# Designing a minibinder for a Gordonia ESX-1 secretion-associated protein

Target, an ESX-1 secretion-associated protein from Gordonia: MADAEVDPSALREYSVAVDDASGAVSRSRLPDGFHDLAACMPGSSTAYASNTSVPVLRGALDDLADYYSDLSSAVRNAAGEFEGTDDDIAAKLRGVLESK

Starting binder: MSKILKELEDELFDLIGKFIDSKHSGGNHDRIDKLYKEIIRLLIAILKYILKELEFPPPFNGDGSGSKHDKKKELEKIIDQLEDRLKDYDIED

Structure prediction before any mutation:
Amino acid sequence: MADAEVDPSALREYSVAVDDASGAVSRSRLPDGFHDLAACMPGSSTAYASNTSVPVLRGALDDLADYYSDLSSAVRNAAGEFEGTDDDIAAKLRGVLESK
Amino acid sequence: MSKILKELEDELFDLIGKFIDSKHSGGNHDRIDKLYKEIIRLLIAILKYILKELEFPPPFNGDGSGSKHDKKKELEKIIDQLEDRLKDYDIED
């Protein structure tokens, strides 16, 4: 309990790491890999399944990237507000970090 | 998170490269079949990983989760399709 103090510098580092993860998800070549796989095996049922996965996978990765970008922004904004020293804000940020 | 994603990407493209090389070198059907099964298993593992990541983050504002729910259901359906394909493939000789 008492060891759950929030450190704005740690929150900013977490925000950067989450933003980096968002960028990596956004630039992921997994959908390209699924597409290339389907192209290597034309006419197979596996190629069909792999190809039909592509638009769903692209959408899911975009959603994850957007979610992580929003999380990064929220943590960064809260870190800035916490530097102004507000115990209520610190308690809310603690809940986010602990759910990780 | 980004490290795991990168590892899955690298493994996927490595298997694709091996599959292409096996076809170019005139590899026998048993080797190509084994690569095929490995690829299907990797596709399933990747989709399950993405599905798990979609479950993880709680919503901050509370009204954005509906879109992720729909994509989660679509991924589950595709995973089922690939698992069925793997079962069918294992039955075929």

All structures and binding effects here were computed, not measured, and may be mistaken.

(1) The first variant combined p.Lys71Ser, p.Leu82Phe and p.Arg85Glu in binder helix 3. The old residues had, respectively, salt-bridged target Asp63, touched Ala49 and hydrogen-bonded to Ser45. Against the starting design, the computed effect on binding was positive. Binder Ser71 hydrogen-bonded to target Asp63, while the Phe82 ring also reached target Ser50, perhaps burying more surface. This variant became the template, the base for further replacements.

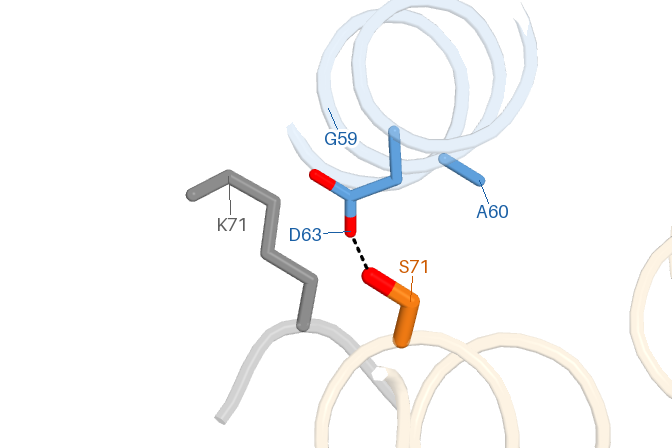
p.Lys71Ser beside target Gly59, Ala60 and Asp63, with the old side chain gray, the new orange and target residues blue. Dashes in these pictures mark polar contacts in a single prediction; some don't hold up in repeat predictions, and the text doesn't count them.

(2) p.Ile50Met and p.Phe82Tyr replaced residues touching target Leu61 and Ala49/Ser50, respectively. Variant and template were predicted to bind about equally. The methionine added target Leu57 and Ala60, and the tyrosine hydrogen-bonded to Ser50, but lost binder loop contacts may have offset these gains. The template stayed.

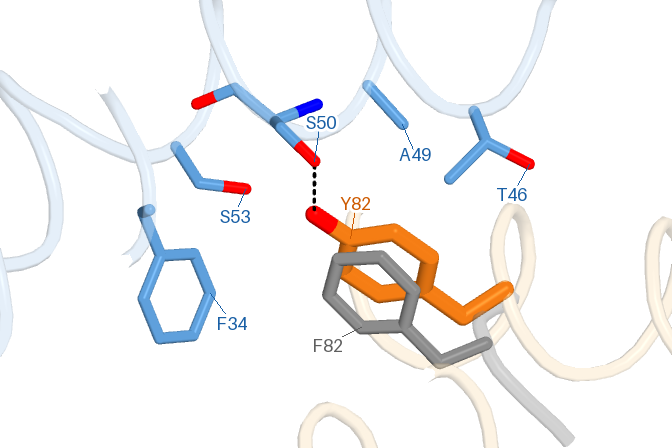
p.Phe82Tyr near target Phe34, Ala49 and Ser50.

(3) p.Ser71Val and p.Ile78Val altered the partners of target Asp63 and Ser53/Val56. Introducing them left predicted affinity about the same, and neither was kept. Both valines preserved the local packing, suggesting that the lost hydrogen bond to target Asp63 was dispensable.

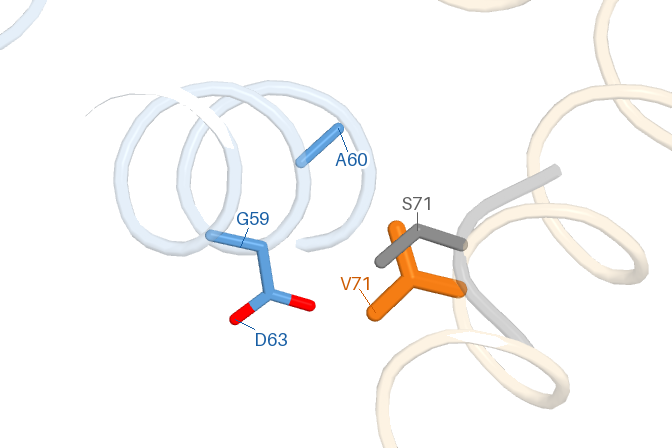
p.Ser71Val beside target Gly59, Ala60 and Asp63.

(4) p.Met1Trp, p.Ile39Val and p.Lys68Met changed residues lying against target Tyr68, Leu37 and Asp63, respectively. Predicted binding was worse than the template's. The complex could not be modelled reliably, so contacts offered no explanation.

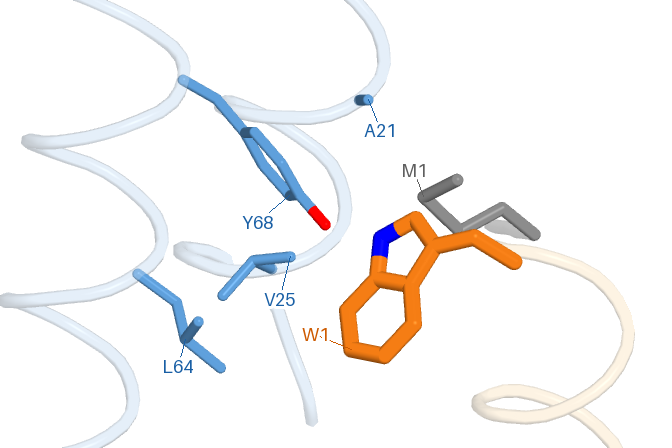
p.Met1Trp near target Ala21, Val25 and Tyr68.

(5) p.Phe60Val, p.Phe82Met and p.Glu85Lys replaced the partners of target Leu71, Ala49/Ser50 and Ser45. The computed effect on binding was negative. All three new side chains only grazed the target, so the loss of aromatic bulk, of the hydrogen bond to Ser45, or of both may have mattered.

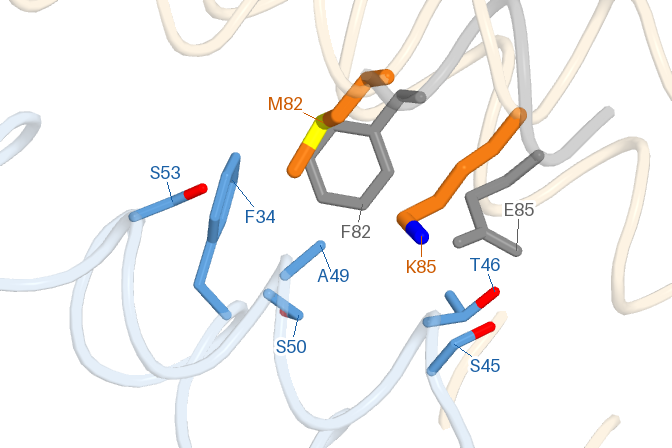
p.Phe82Met and p.Glu85Lys near target Ser45, Ala49 and Ser50.

(6) p.Leu5Glu, p.Leu8Val and p.Glu9Tyr fell in binder helix 1. Leu5 had rested on target Val25 and Leu30, Leu8 had brushed target Leu30, and Glu9 had hydrogen-bonded to the target's Arg29 backbone. The variant was predicted to bind far more weakly than the template. No reliable complex emerged, though placing a charge against hydrophobic residues was one plausible cause.

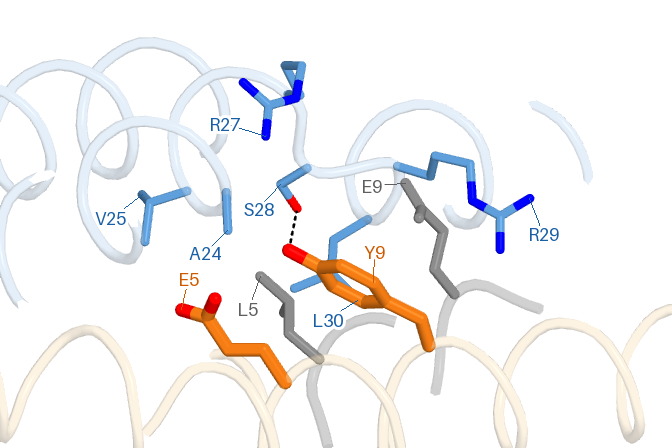
p.Glu9Tyr and p.Leu5Glu near target Val25, Arg29 and Leu30.

(7) p.Met1Asp, p.Glu53Ala and p.Pro58Ile came next. The methionine had touched target Tyr68, the glutamate had hydrogen-bonded to it, and the proline had lain against target Tyr67. The replacements lowered predicted affinity. The alanine retained contact with target Leu64 but could not supply the hydrogen bond, and a looser hold on both tyrosines probably contributed.

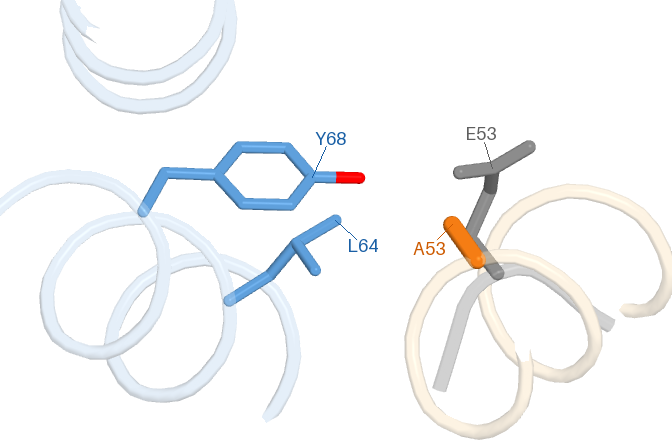
p.Glu53Ala beside target Leu64 and Tyr68.

(8) p.Leu5Phe and p.Ile39Phe enlarged the residues facing target Val25/Leu30 and Leu37. Modelled binding was poorer than the template's, even though binder Phe5 additionally reached target Ser28 and Leu61. The rigid rings may have shifted the fit, since binder Pro58 lost target Tyr67.

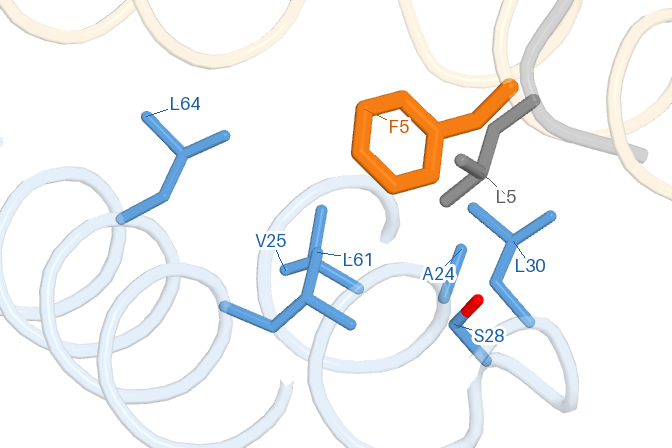
p.Leu5Phe among target Val25, Ser28, Leu30 and Leu61.

(9) p.Leu8Glu, p.Ile39Gln and p.Phe60Asp replaced residues that had skimmed target Leu30 and rested on Leu37 and Leu71, respectively. The computed effect on binding was strongly negative, with no dependable placement of the binder. Polar groups probably paid a price for shedding water beside these leucines.

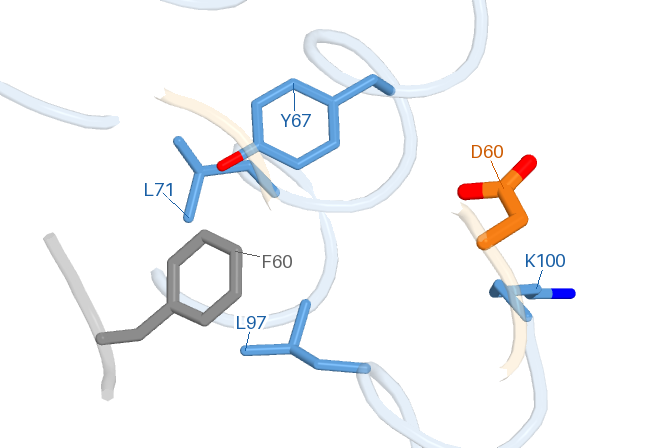
p.Phe60Asp, overlaid on the template's pose, near target Tyr67 and Leu71.

(10) p.Glu9Lys and p.Glu53Asp changed the hydrogen-bond partners of the target's Arg29 backbone and Tyr68. The variant was expected to bind far more weakly than the template. No trustworthy structure resulted, but reversing one charge and shortening the other side chain could have broken both bonds.

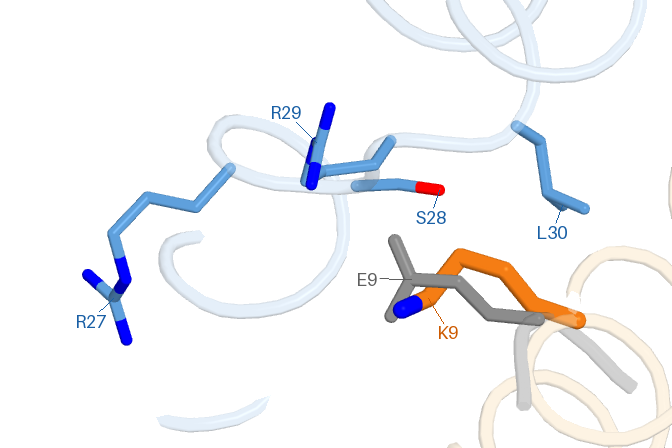
p.Glu9Lys, overlaid on the template's pose, near target Ser28 and Arg29.

(11) p.Ser71Tyr and p.Gln81Tyr replaced residues contacting target Ala60/Asp63 and Ala49. Introducing them roughly preserved predicted affinity, and the template stayed. Binder Tyr71 spread onto target Val56 and Gly59, and Tyr81 hydrogen-bonded to the target's Ser45 backbone. Losing the bond to target Asp63 and a contact with Ser50 may have cancelled the gains.

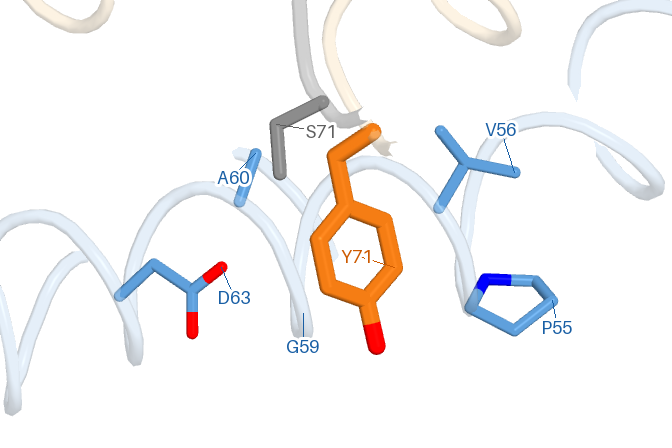
p.Ser71Tyr near target Val56, Gly59, Ala60 and Asp63.

(12) p.Glu9Trp and p.Ile16Ser altered residues lying on target Ser28/Leu30 and Gly33/Leu37. Predicted binding fell below the template's. The tryptophan kept a hydrogen bond to the target's Arg29 backbone, but the serine scarcely reached Leu37. Binder Leu5 and Phe13 also lost contacts, suggesting that helix 1 sat less snugly.

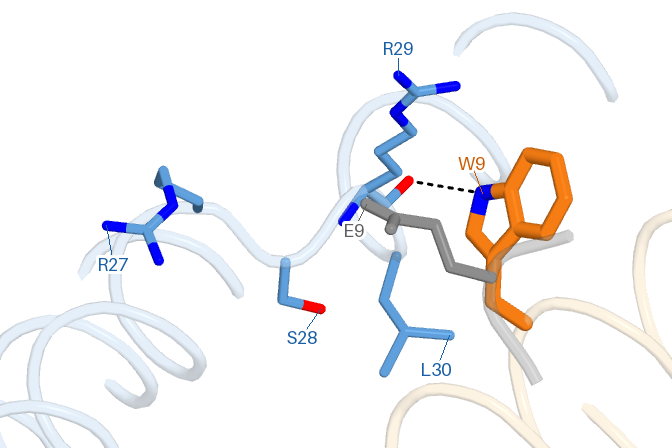
p.Glu9Trp beside target Ser28, Arg29 and Leu30.

(13) p.Leu43Asn, p.Phe60Tyr and p.Leu75Met changed the partners of target Phe34/Leu37, Leu71 and Val56/Ala60. The computed effect on binding was negative, and the binder's placement was uncertain. A short polar asparagine may have covered target Phe34 and Leu37 poorly, although its effect was not isolated.

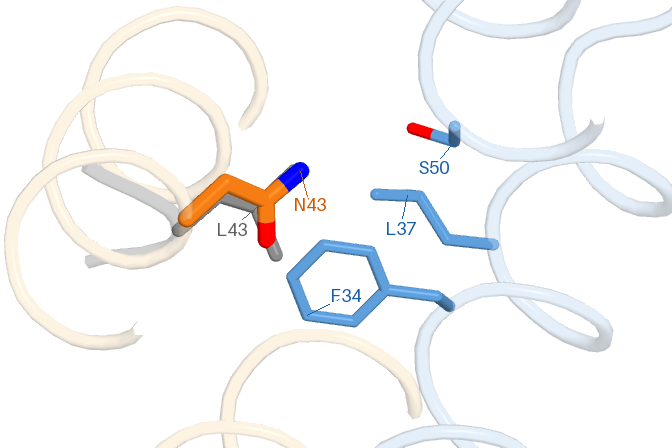
p.Leu43Asn near target Phe34, Leu37 and Ser50.

(14) p.Ile16Ala, p.Leu43Gln and p.Ile78Lys replaced residues touching target Gly33/Leu37, Phe34/Leu37 and Ser53/Val56. The variant was predicted to bind more tightly and became the template. The alanine still met target Leu37. The glutamine and lysine kept their predecessors' packing while adding hydrogen bonds to target Ser50 and Thr52, respectively. Their length probably let the carbon stems pack while the polar tips reached hydroxyls, a reach that asparagine at position 43 may have lacked.

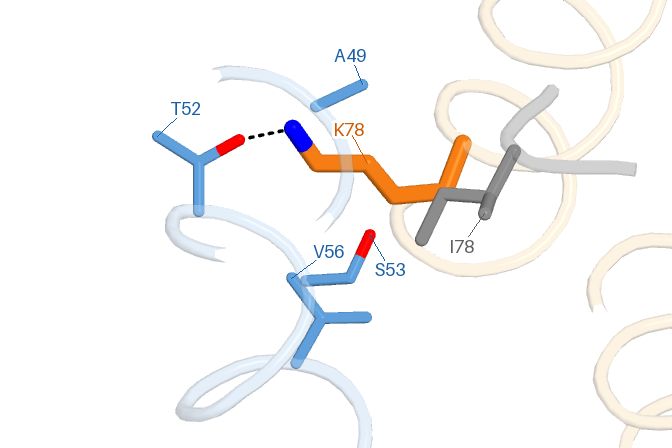
p.Ile78Lys beside target Thr52, Ser53 and Val56.

(15) p.Tyr36His changed a residue that touched target Met41 and hydrogen-bonded to Thr46, while p.Ser65Leu changed a loop residue with no lasting target contact. Predicted binding was better than the template's, and both were carried forward. The histidine preserved the tyrosine's contacts, and the leucine met target Tyr67, possibly adding hydrophobic burial.

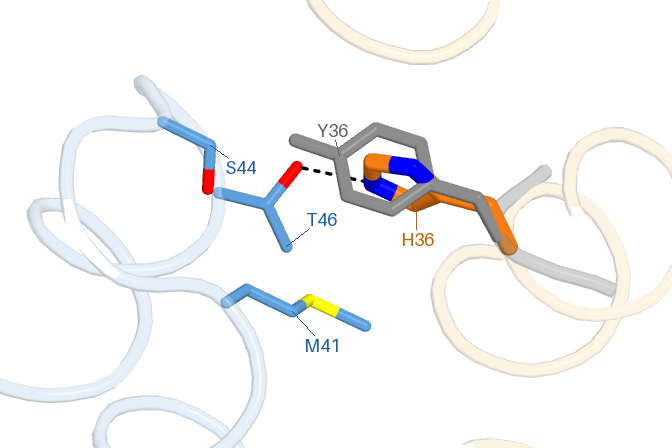
p.Tyr36His near target Met41, Ser44 and Thr46.

(16) p.His36Val, p.Ile40Thr and p.Leu47Tyr lay in binder helix 2, where the old residues had contacted target Met41/Thr46, grazed Thr46 and rested on Phe34/Leu57. The computed effect on binding was strongly negative. The tyrosine gained a hydrogen bond to target Ser53, but the valine lost Thr46. That loss, or crowding by the larger ring, could have been responsible.

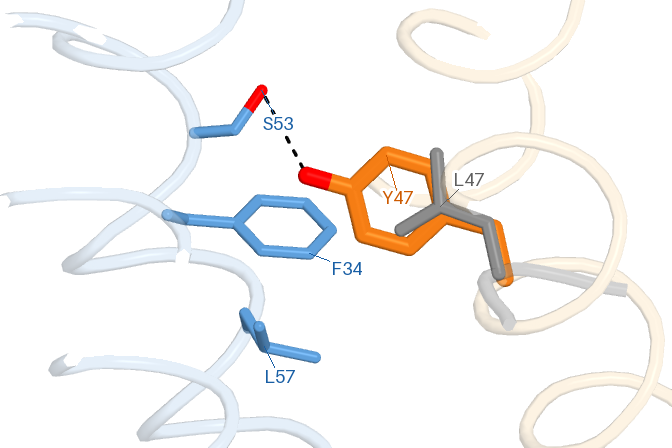
p.Leu47Tyr among target Phe34, Ser53 and Leu57.

(17) p.Leu5Glu and p.Gln43Leu replaced a residue against target Val25/Leu30 and the hydrogen-bond partner of target Ser50. Together they lowered predicted affinity. The glutamate traded hydrophobic packing for a hydrogen bond to target Ser28, while the restored leucine still packed but could not bond to Ser50. Either loss might have counted.

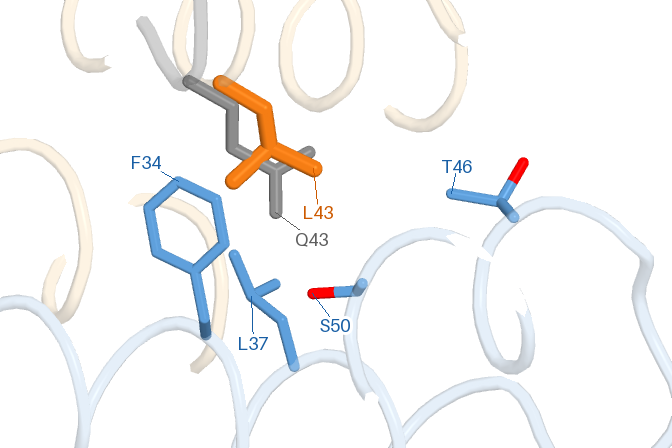
p.Gln43Leu near target Phe34, Leu37 and Ser50.

(18) p.Leu5Ala and p.Leu12Ile altered the leucines on target Val25/Leu30 and Gly33/Phe34/Leu37. Modelled binding was far worse than the template's. The isoleucine kept the same partners, whereas the alanine made no stable contact, pointing tentatively to missing bulk at position 5.

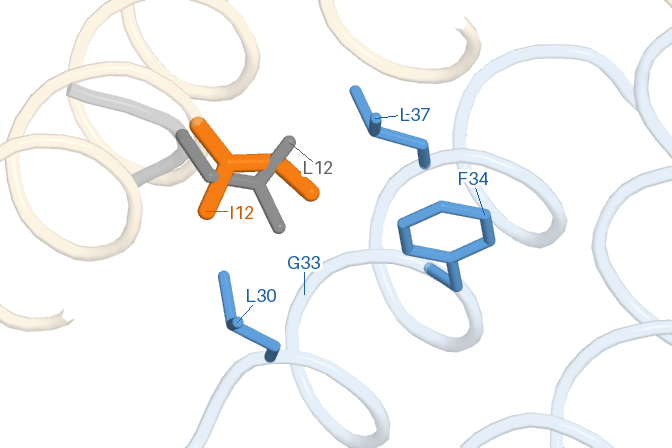
p.Leu12Ile beside target Gly33, Phe34 and Leu37.

(19) p.Leu5Met and p.Glu85Val replaced the leucine on target Val25/Leu30 and the glutamate hydrogen-bonded to target Ser45 and Thr46. The computed effect on binding was positive, and both were kept. The methionine touched target Ser28, Leu30 and Leu61, perhaps flexing to fit where phenylalanine had been too rigid. The valine stayed against target Ser45 without the hydrogen bonds.

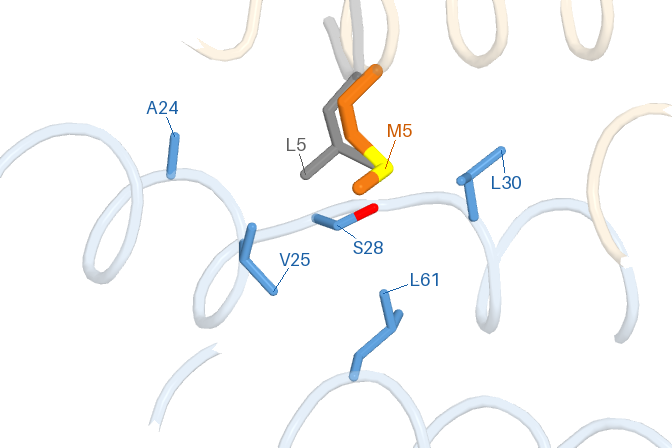
p.Leu5Met among target Ser28, Leu30 and Leu61.

Variant 19 was the best overall, with a confidently modelled interface and far better predicted binding than the starting design. It accumulated the replacements from variants 1, 14, 15 and 19, with valine superseding glutamate at position 85.

Final binder: MSKIMKELEDELFDLAGKFIDSKHSGGNHDRIDKLHKEIIRLQIAILKYILKELEFPPPFNGDGLGSKHDSKKELEKKIDQFEDVLKDYDIED

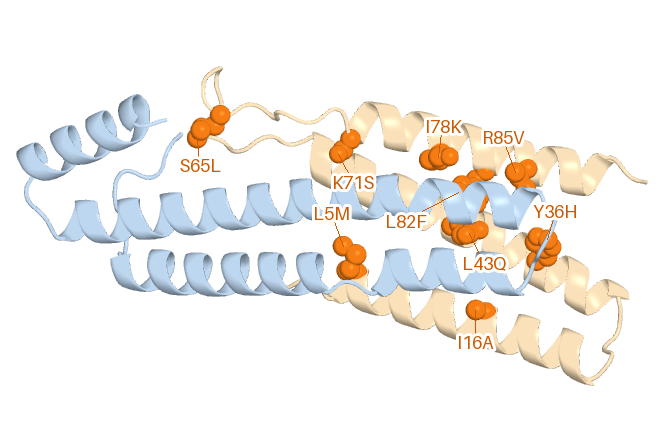
The final complex, with the target pale blue, the binder pale orange and side chains differing from the start as orange spheres.

The predictions favored a largely hydrophobic binder face, built from positions 5, 12, 39, 46, 47 and 50, over target Leu30, Phe34, Leu37 and Leu61. Because replacements always came in groups, preferences at single positions remained inferences. Binder position 5 appeared to suit methionine or leucine, position 39 isoleucine, and position 82 an aromatic ring.

Around that core, the favored designs made hydrogen bonds from binder Glu9 to target Ser28 and the Arg29 backbone, from His36 to target Thr46, and from Glu53 to target Tyr68. Long polar residues at binder positions 43 and 78 both packed and bonded, while position 71 tolerated varied sizes.

The predictions disfavored variants with charged, tiny or aromatic residues at binder position 5, short polar residues against target Leu37, or replacements of binder Glu9 or Glu53. Extra contacts alone did not ensure better predicted binding, especially when others were lost elsewhere.